Tuning a Minibinder Against a Type 11 Methyltransferase

The surface this binder covers is a largely hydrophobic patch of helices and loops on a type 11 methyltransferase from the unclassified Microgenomates group. It is rich in phenylalanine and leucine, with basic side chains at one edge. All structures and outcomes here are computed rather than measured, and real binding may differ.

Target sequence: MASKANNRPSGCYNDIFNSFLFKYVPASAVCLDVGCWTGNLGAALIRQKRCVVDGIDYKADVLKMARQQGYRSTYKVDLNNDRYNLSIIKGKYDAIICGDVLEHLISPQLLLDKLTLFLKPNGIFIISVPNIAFILYRVKLLLGYWDYESSGVMDKTHLRFFTLKTLRSILRDSGLTVNQCLPYNLVREKFWFLHLLGKFFPSLFSLQFLVIAHKARRTS

Starting binder: MSKKEAFIITLPMLLKEIKNAKDPKDRIIYLIYYIIVLLMFLAYLREEDDDDDDDDDDFYFRRRN

The 65-residue binder lays two helices across the patch and ends in a long, acidic tail. Its first helix covers the target's Trp192, Phe193, Leu196, Leu197, Phe200 and Phe201. Its second reaches from Lys190 and Phe191 to Ile135, Leu204 and Phe205. Every residue numbered above 65 belongs to the target. Each step modifies the parent, meaning the best design so far.

The first step is Asp57→Leu, and in the modelled complex the variant binds about as favorably as the parent. Position 57 lies in the tail, where neither the charged nor the hydrophobic side chain makes steady contact with the target. The parent is kept.

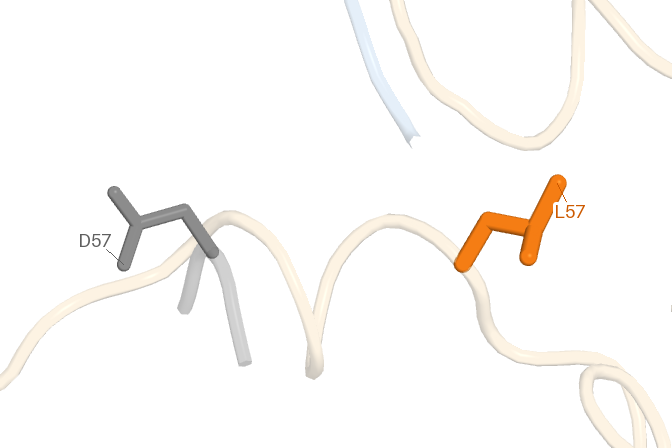
Asp57→Leu, with no target residue near enough to draw; close-ups show the old side chain in gray, the new in orange and target residues in blue. These views use one predicted model apiece and draw its polar contacts as dashes; the discussion ignores those that don't recur across predictions.

With Leu14→Ile and Ile29→Tyr together, predicted binding holds. In the first helix, Ile14 meets the target's Phe193 just as leucine does. In the second, the larger Tyr29 keeps the contact with Phe191 and also reaches Leu136. Elsewhere the binder's Thr10 gains Leu196 while Tyr33 loses Phe205, so gains and losses may cancel. Neither substitution is retained.

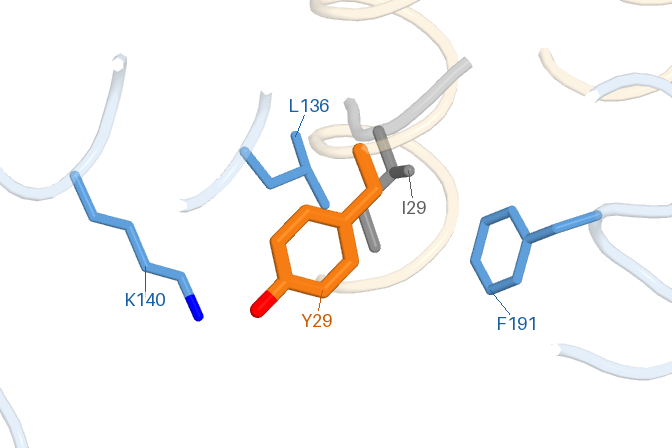
Ile29→Tyr beside the target's Leu136, Lys140 and Phe191.

The Asp57→Asn variant is expected to bind about as well as the parent. The neutral amide, like the acid it replaces, finds no lasting partner on the target, and the parent stands.

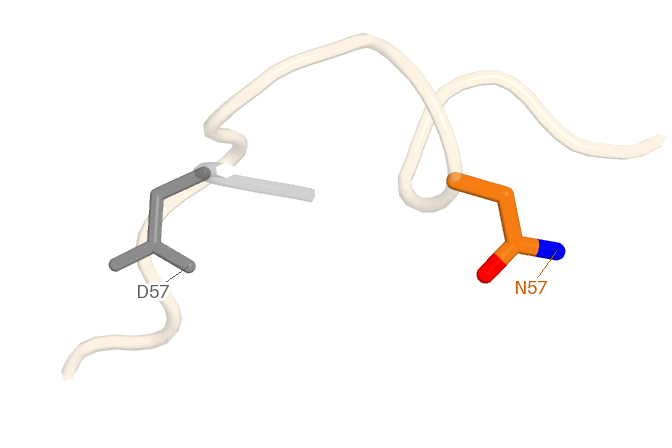
Asp57→Asn, with no target residue close enough to show.

After Asp26→Asn and Ile36→Tyr, both in the second helix, the interface is predicted to be less stable. In the parent, Asp26 forms a salt bridge with the target's Lys190, and Ile36 rests against Ile135. The variant has no reliable pose from which to read new contacts. Lost charge or added bulk could be responsible, and the pair is discarded.

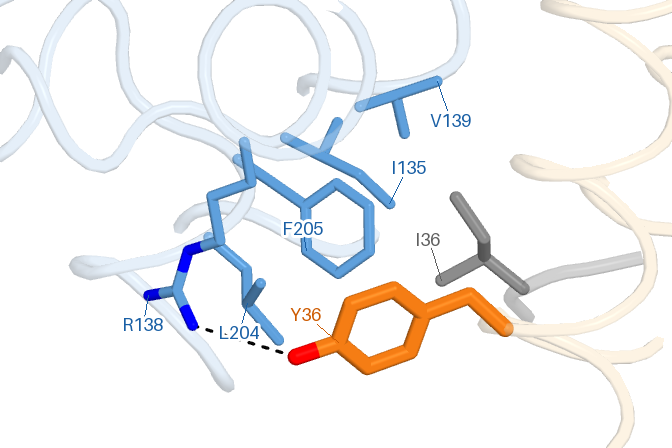
Ile36→Tyr among the target's Ile135, Arg138, Val139, Leu204 and Phe205.

Following Arg63→Lys, the binder is expected to hold the target about as tightly as before. This exchange preserves a positive charge in the tail, and neither side chain engages the target consistently. The parent is unchanged.

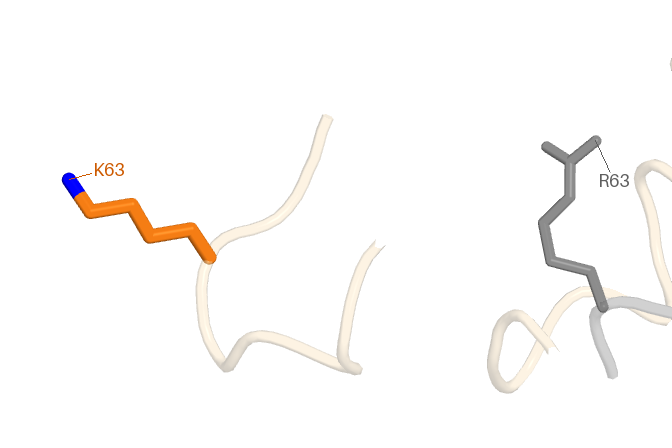
Arg63→Lys, with no target residue within drawing range.

Lys3→Arg and Phe7→Met, both in the first helix, give a variant modelled to bind about as favorably as the parent. Arg3 lies against the target's Phe200 and Phe201, as lysine does, and adds a hydrogen bond to the Phe200 backbone. Met7, flexible but still hydrophobic, takes over the contact with Phe201. The binder's Val37 gains Leu197 while Met1 loses Leu196. The pair is tolerated but not adopted.

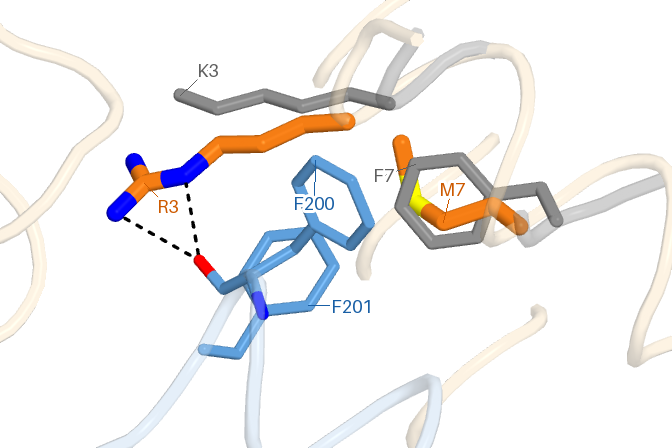
Lys3→Arg and Phe7→Met against the target's Phe200 and Phe201.

When Ser2→Tyr is combined with Tyr60→Phe, predicted binding worsens. In the parent, Ser2 near the amino terminus only grazes the target's Phe200, and Tyr60 in the tail has no steady contact. The variant cannot be placed with confidence, and these sparse contacts do not explain the loss. Both substitutions are dropped.

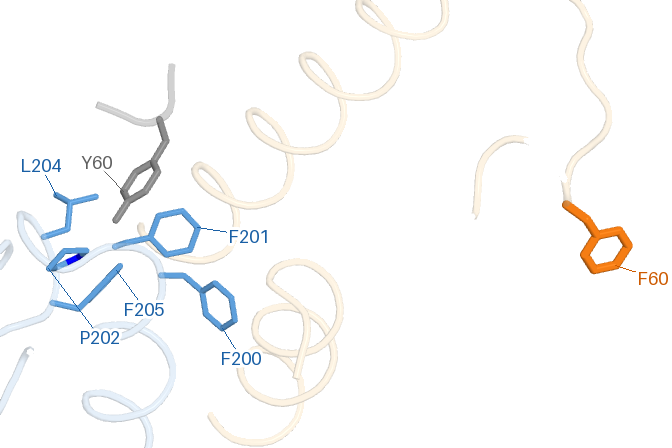
Tyr60→Phe, overlaid on the parent's pose, near the target's Phe200, Phe201, Pro202, Leu204 and Phe205.

The Phe59→Tyr variant is predicted to match the parent. It adds a hydroxyl to a tail ring that has no persistent contact with the target before or after, and it is not kept.

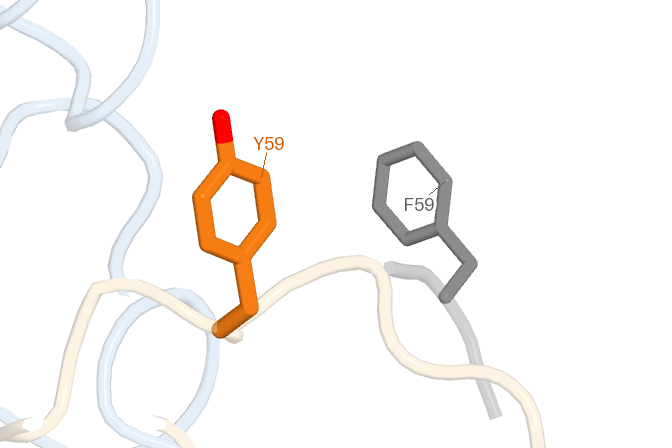
Phe59→Tyr, with no target residue near enough to appear.

With Asp26→Asn alone, the computed interface is less stable, and again no trustworthy pose emerges. Asparagine is close to aspartate in size but cannot form a salt bridge with the target's Lys190, which suggests that the charge helps anchor the second helix. This substitution could account for the earlier loss alongside Ile36→Tyr, leaving the effect of Tyr36 unknown. Asp26 stays.

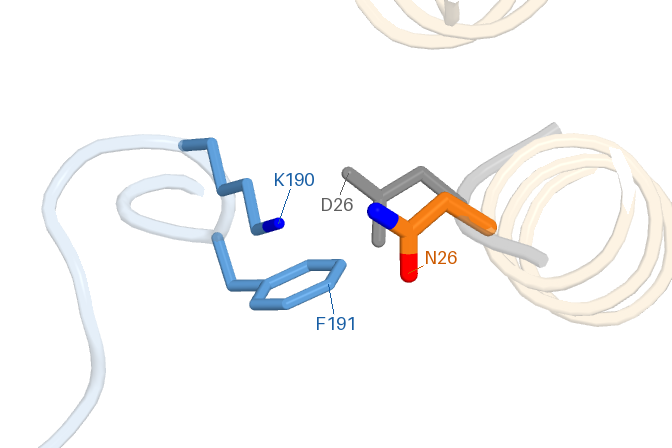
Asp26→Asn, overlaid on the parent's pose, beside the target's Lys190 and Phe191.

Following Phe59→Glu, the binder is expected to bind about as tightly as before. Even replacing a ring with an acid matters little here, presumably because neither settles on the target. The parent remains.

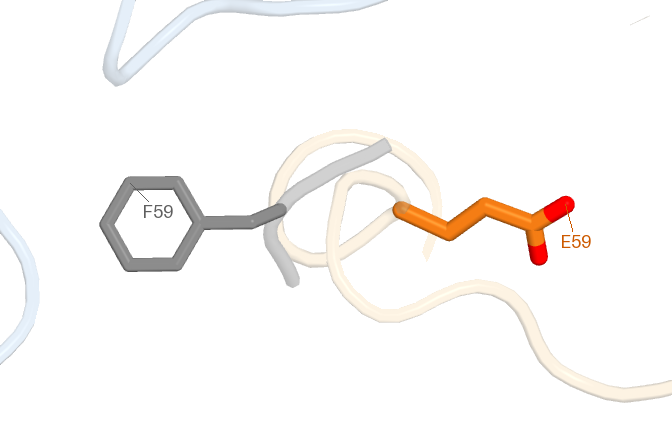
Phe59→Glu, with no target residue close enough to draw.

The Tyr30→Phe variant binds more favorably than the parent in the model. In the second helix, Tyr30 packs against the target's Lys190, Phe191 and Phe193 and hydrogen-bonds to the Lys190 backbone. Phe30 keeps the packing but gives up the bond, while Ile29 loses Phe191 and Tyr33 loses Phe205. The contacts alone do not explain the gain. One possibility is that burying the hydroxyl among aromatic rings costs more than its hydrogen bond repays. This variant becomes the parent.

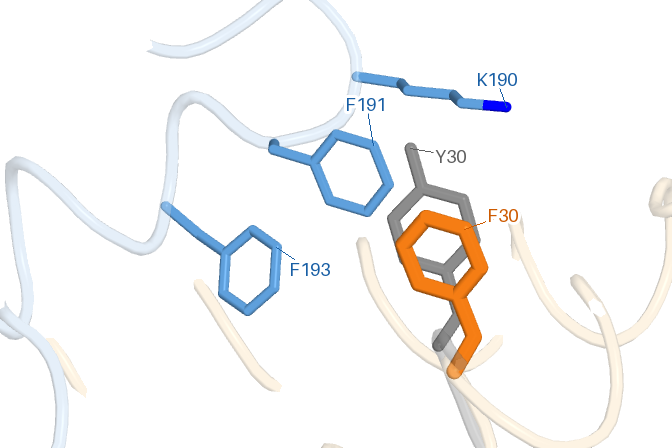
Tyr30→Phe against the target's Lys190, Phe191 and Phe193.

With Ala21→Asp, predicted binding improves. Ala21, in the loop between the helices, has no steady contact, whereas Asp21 forms a salt bridge with the target's Lys190. The binder's Asp26 gains a salt bridge to Arg188, and the contacts of Ile29 with Phe191 and Tyr33 with Phe205 return. The added acid probably complements the basic edge of the patch and helps seat the second helix. Asp21 is carried forward with Phe30.

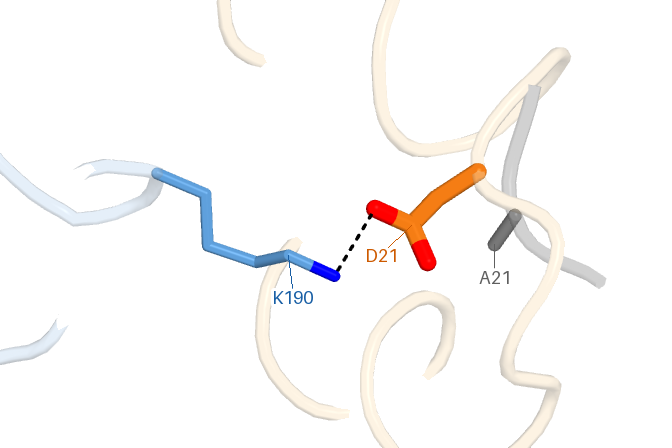
Ala21→Asp beside the target's Lys190.

The Tyr33→Leu variant is expected to bind less avidly than the parent. From the second helix, Tyr33 touches the target's Phe134, Ile135, Leu136, Phe191, Phe193, Leu194 and Phe205. The smaller leucine reaches only Ile135 and Leu194, and the pose shifts. The first helix picks up contacts with Leu196 and Leu197, but Asp26 loses Arg188, Ile29 loses Phe191 and Phe30 loses Phe193. Hydrophobicity alone seems insufficient where a broad ring spans so much surface, and Tyr33 is kept.

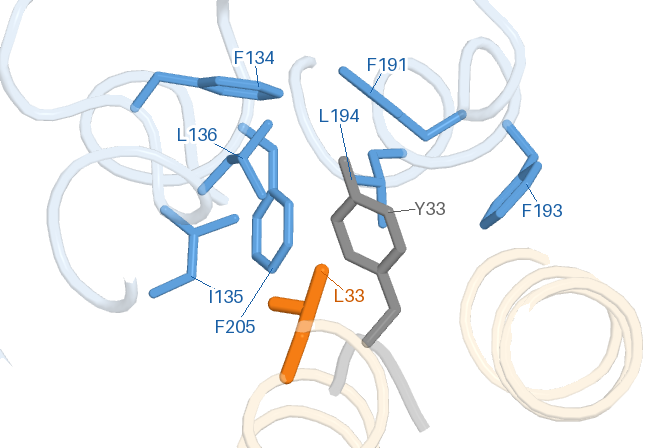
Tyr33→Leu amid the target's Phe134, Ile135, Leu136, Phe191, Phe193, Leu194 and Phe205.

After Leu14→Gln and Phe30→Met, the interface is predicted to be far less stable, with no dependable pose. In the parent, both positions contact the target's Phe193, and Phe30 also covers Lys190 and Phe191. A polar amide and a flexible chain may suit this aromatic surface poorly, although their effects cannot be separated. Neither is retained.

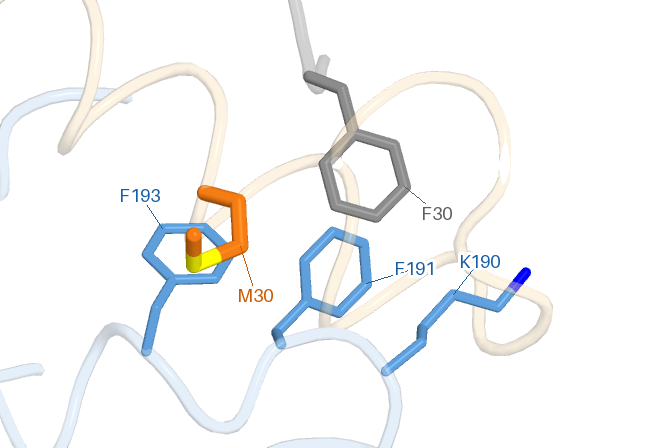
Phe30→Met, overlaid on the parent's pose, with the target's Lys190, Phe191 and Phe193.

Following Lys3→Val, the binder is expected to bind far less tightly. Valine still touches the target's Phe200 and Phe201. The binder's Phe7, Ile9 and Glu17 gain contacts with Leu197, Leu196 and Phe193, respectively, but Tyr33 loses Phe191 and Phe193. The long, cationic lysine and arginine may lie across the rings in a way that short, branched valine cannot, and valine is also a poorer helix former. Lys3 stays.

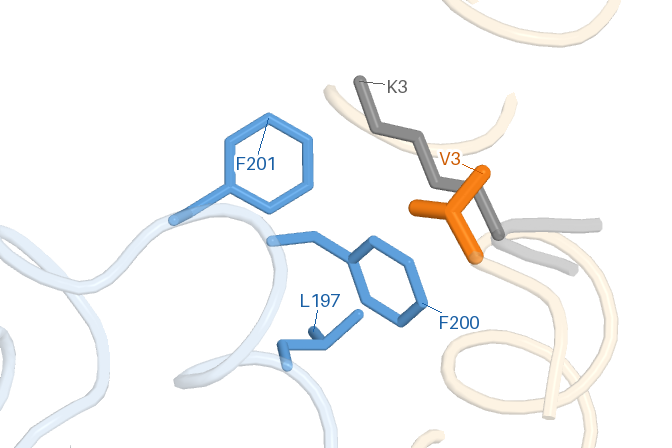
Lys3→Val near the target's Leu197, Phe200 and Phe201.

The Phe7→Lys variant is modelled to bind far less favorably than the parent, and its placement is uncertain. Phe7 rests on the target's Phe201, a role methionine also fills in the earlier pair. Lysine probably fails because it brings a charge into a nonpolar contact. The parent is kept.

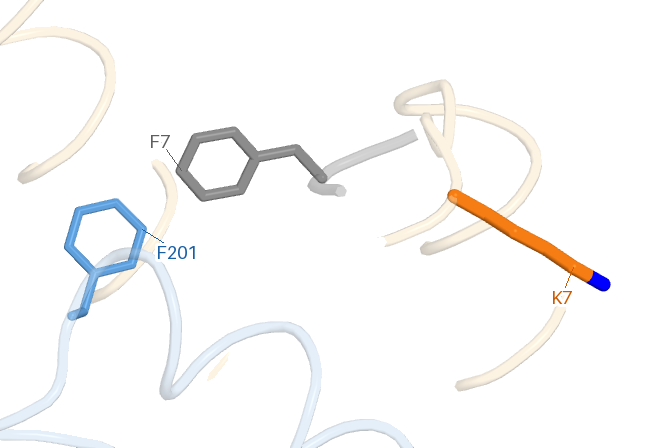
Phe7→Lys, overlaid on the parent's pose, next to the target's Phe201.

With Met13→Tyr and Asp57→Ile together, predicted binding improves. In the first helix, Tyr13 preserves methionine's packing against the target's Trp192 and Phe193 and adds a hydrogen bond to the Lys190 backbone. Position 57 remains without steady contact. The contacts point toward Tyr13, but no variant isolates either substitution, so the gain belongs to the pair. Both are carried forward.

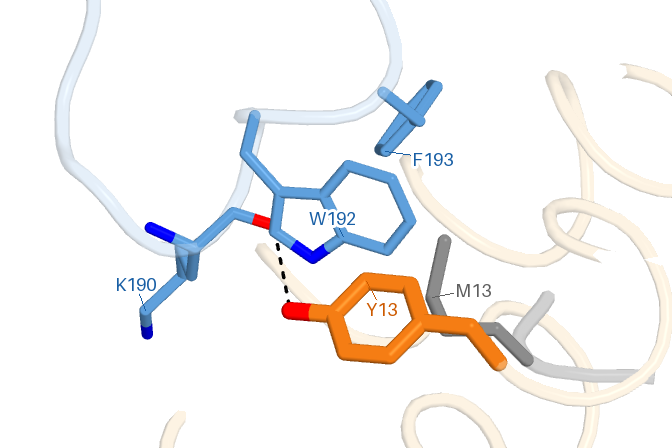
Met13→Tyr with the target's Lys190, Trp192 and Phe193.

The best design overall combines Met13→Tyr, Ala21→Asp, Tyr30→Phe and Asp57→Ile, and it is predicted to bind far better than the starting binder. In its confidently modelled interface, the tail also reaches the target, with Tyr60 against Leu164 and Phe61 against Pro183 and Pro202.

Final binder: MSKKEAFIITLPYLLKEIKNDKDPKDRIIFLIYYIIVLLMFLAYLREEDDDDDDDDIDFYFRRRN

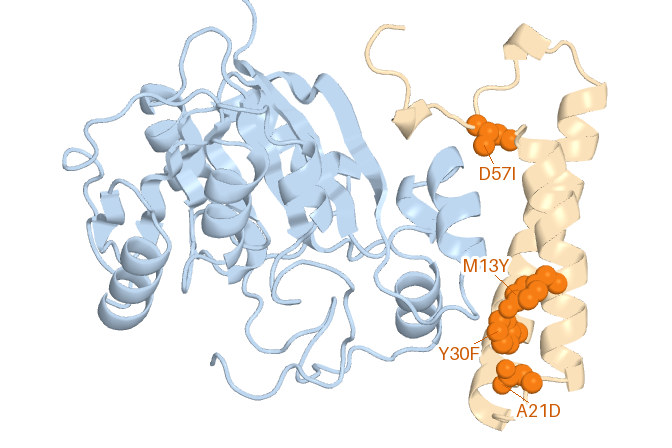
The whole final complex, with the target in pale blue, the binder in pale orange and side chains that differ from the start as orange spheres.

Against this target, the predictions favor an aromatic core bordered by acidic residues. Binder position 33 does best with a broad ring, and position 30 with phenylalanine against the target's Phe191 and Phe193. Aspartates at 21 and 26 complement Lys190 and Arg188. Position 14 suits an aliphatic residue, and tyrosine at 13 appears to fit beside Trp192. At Phe200 and Phe201, the preference is for a long, basic side chain at position 3 and a hydrophobic one at 7. The tail substitutions tried singly at 57, 59 and 63 make little difference. The predictions argue against neutralizing Asp26, shrinking Tyr33, placing valine at 3 or lysine at 7, and pairing glutamine at 14 with methionine at 30.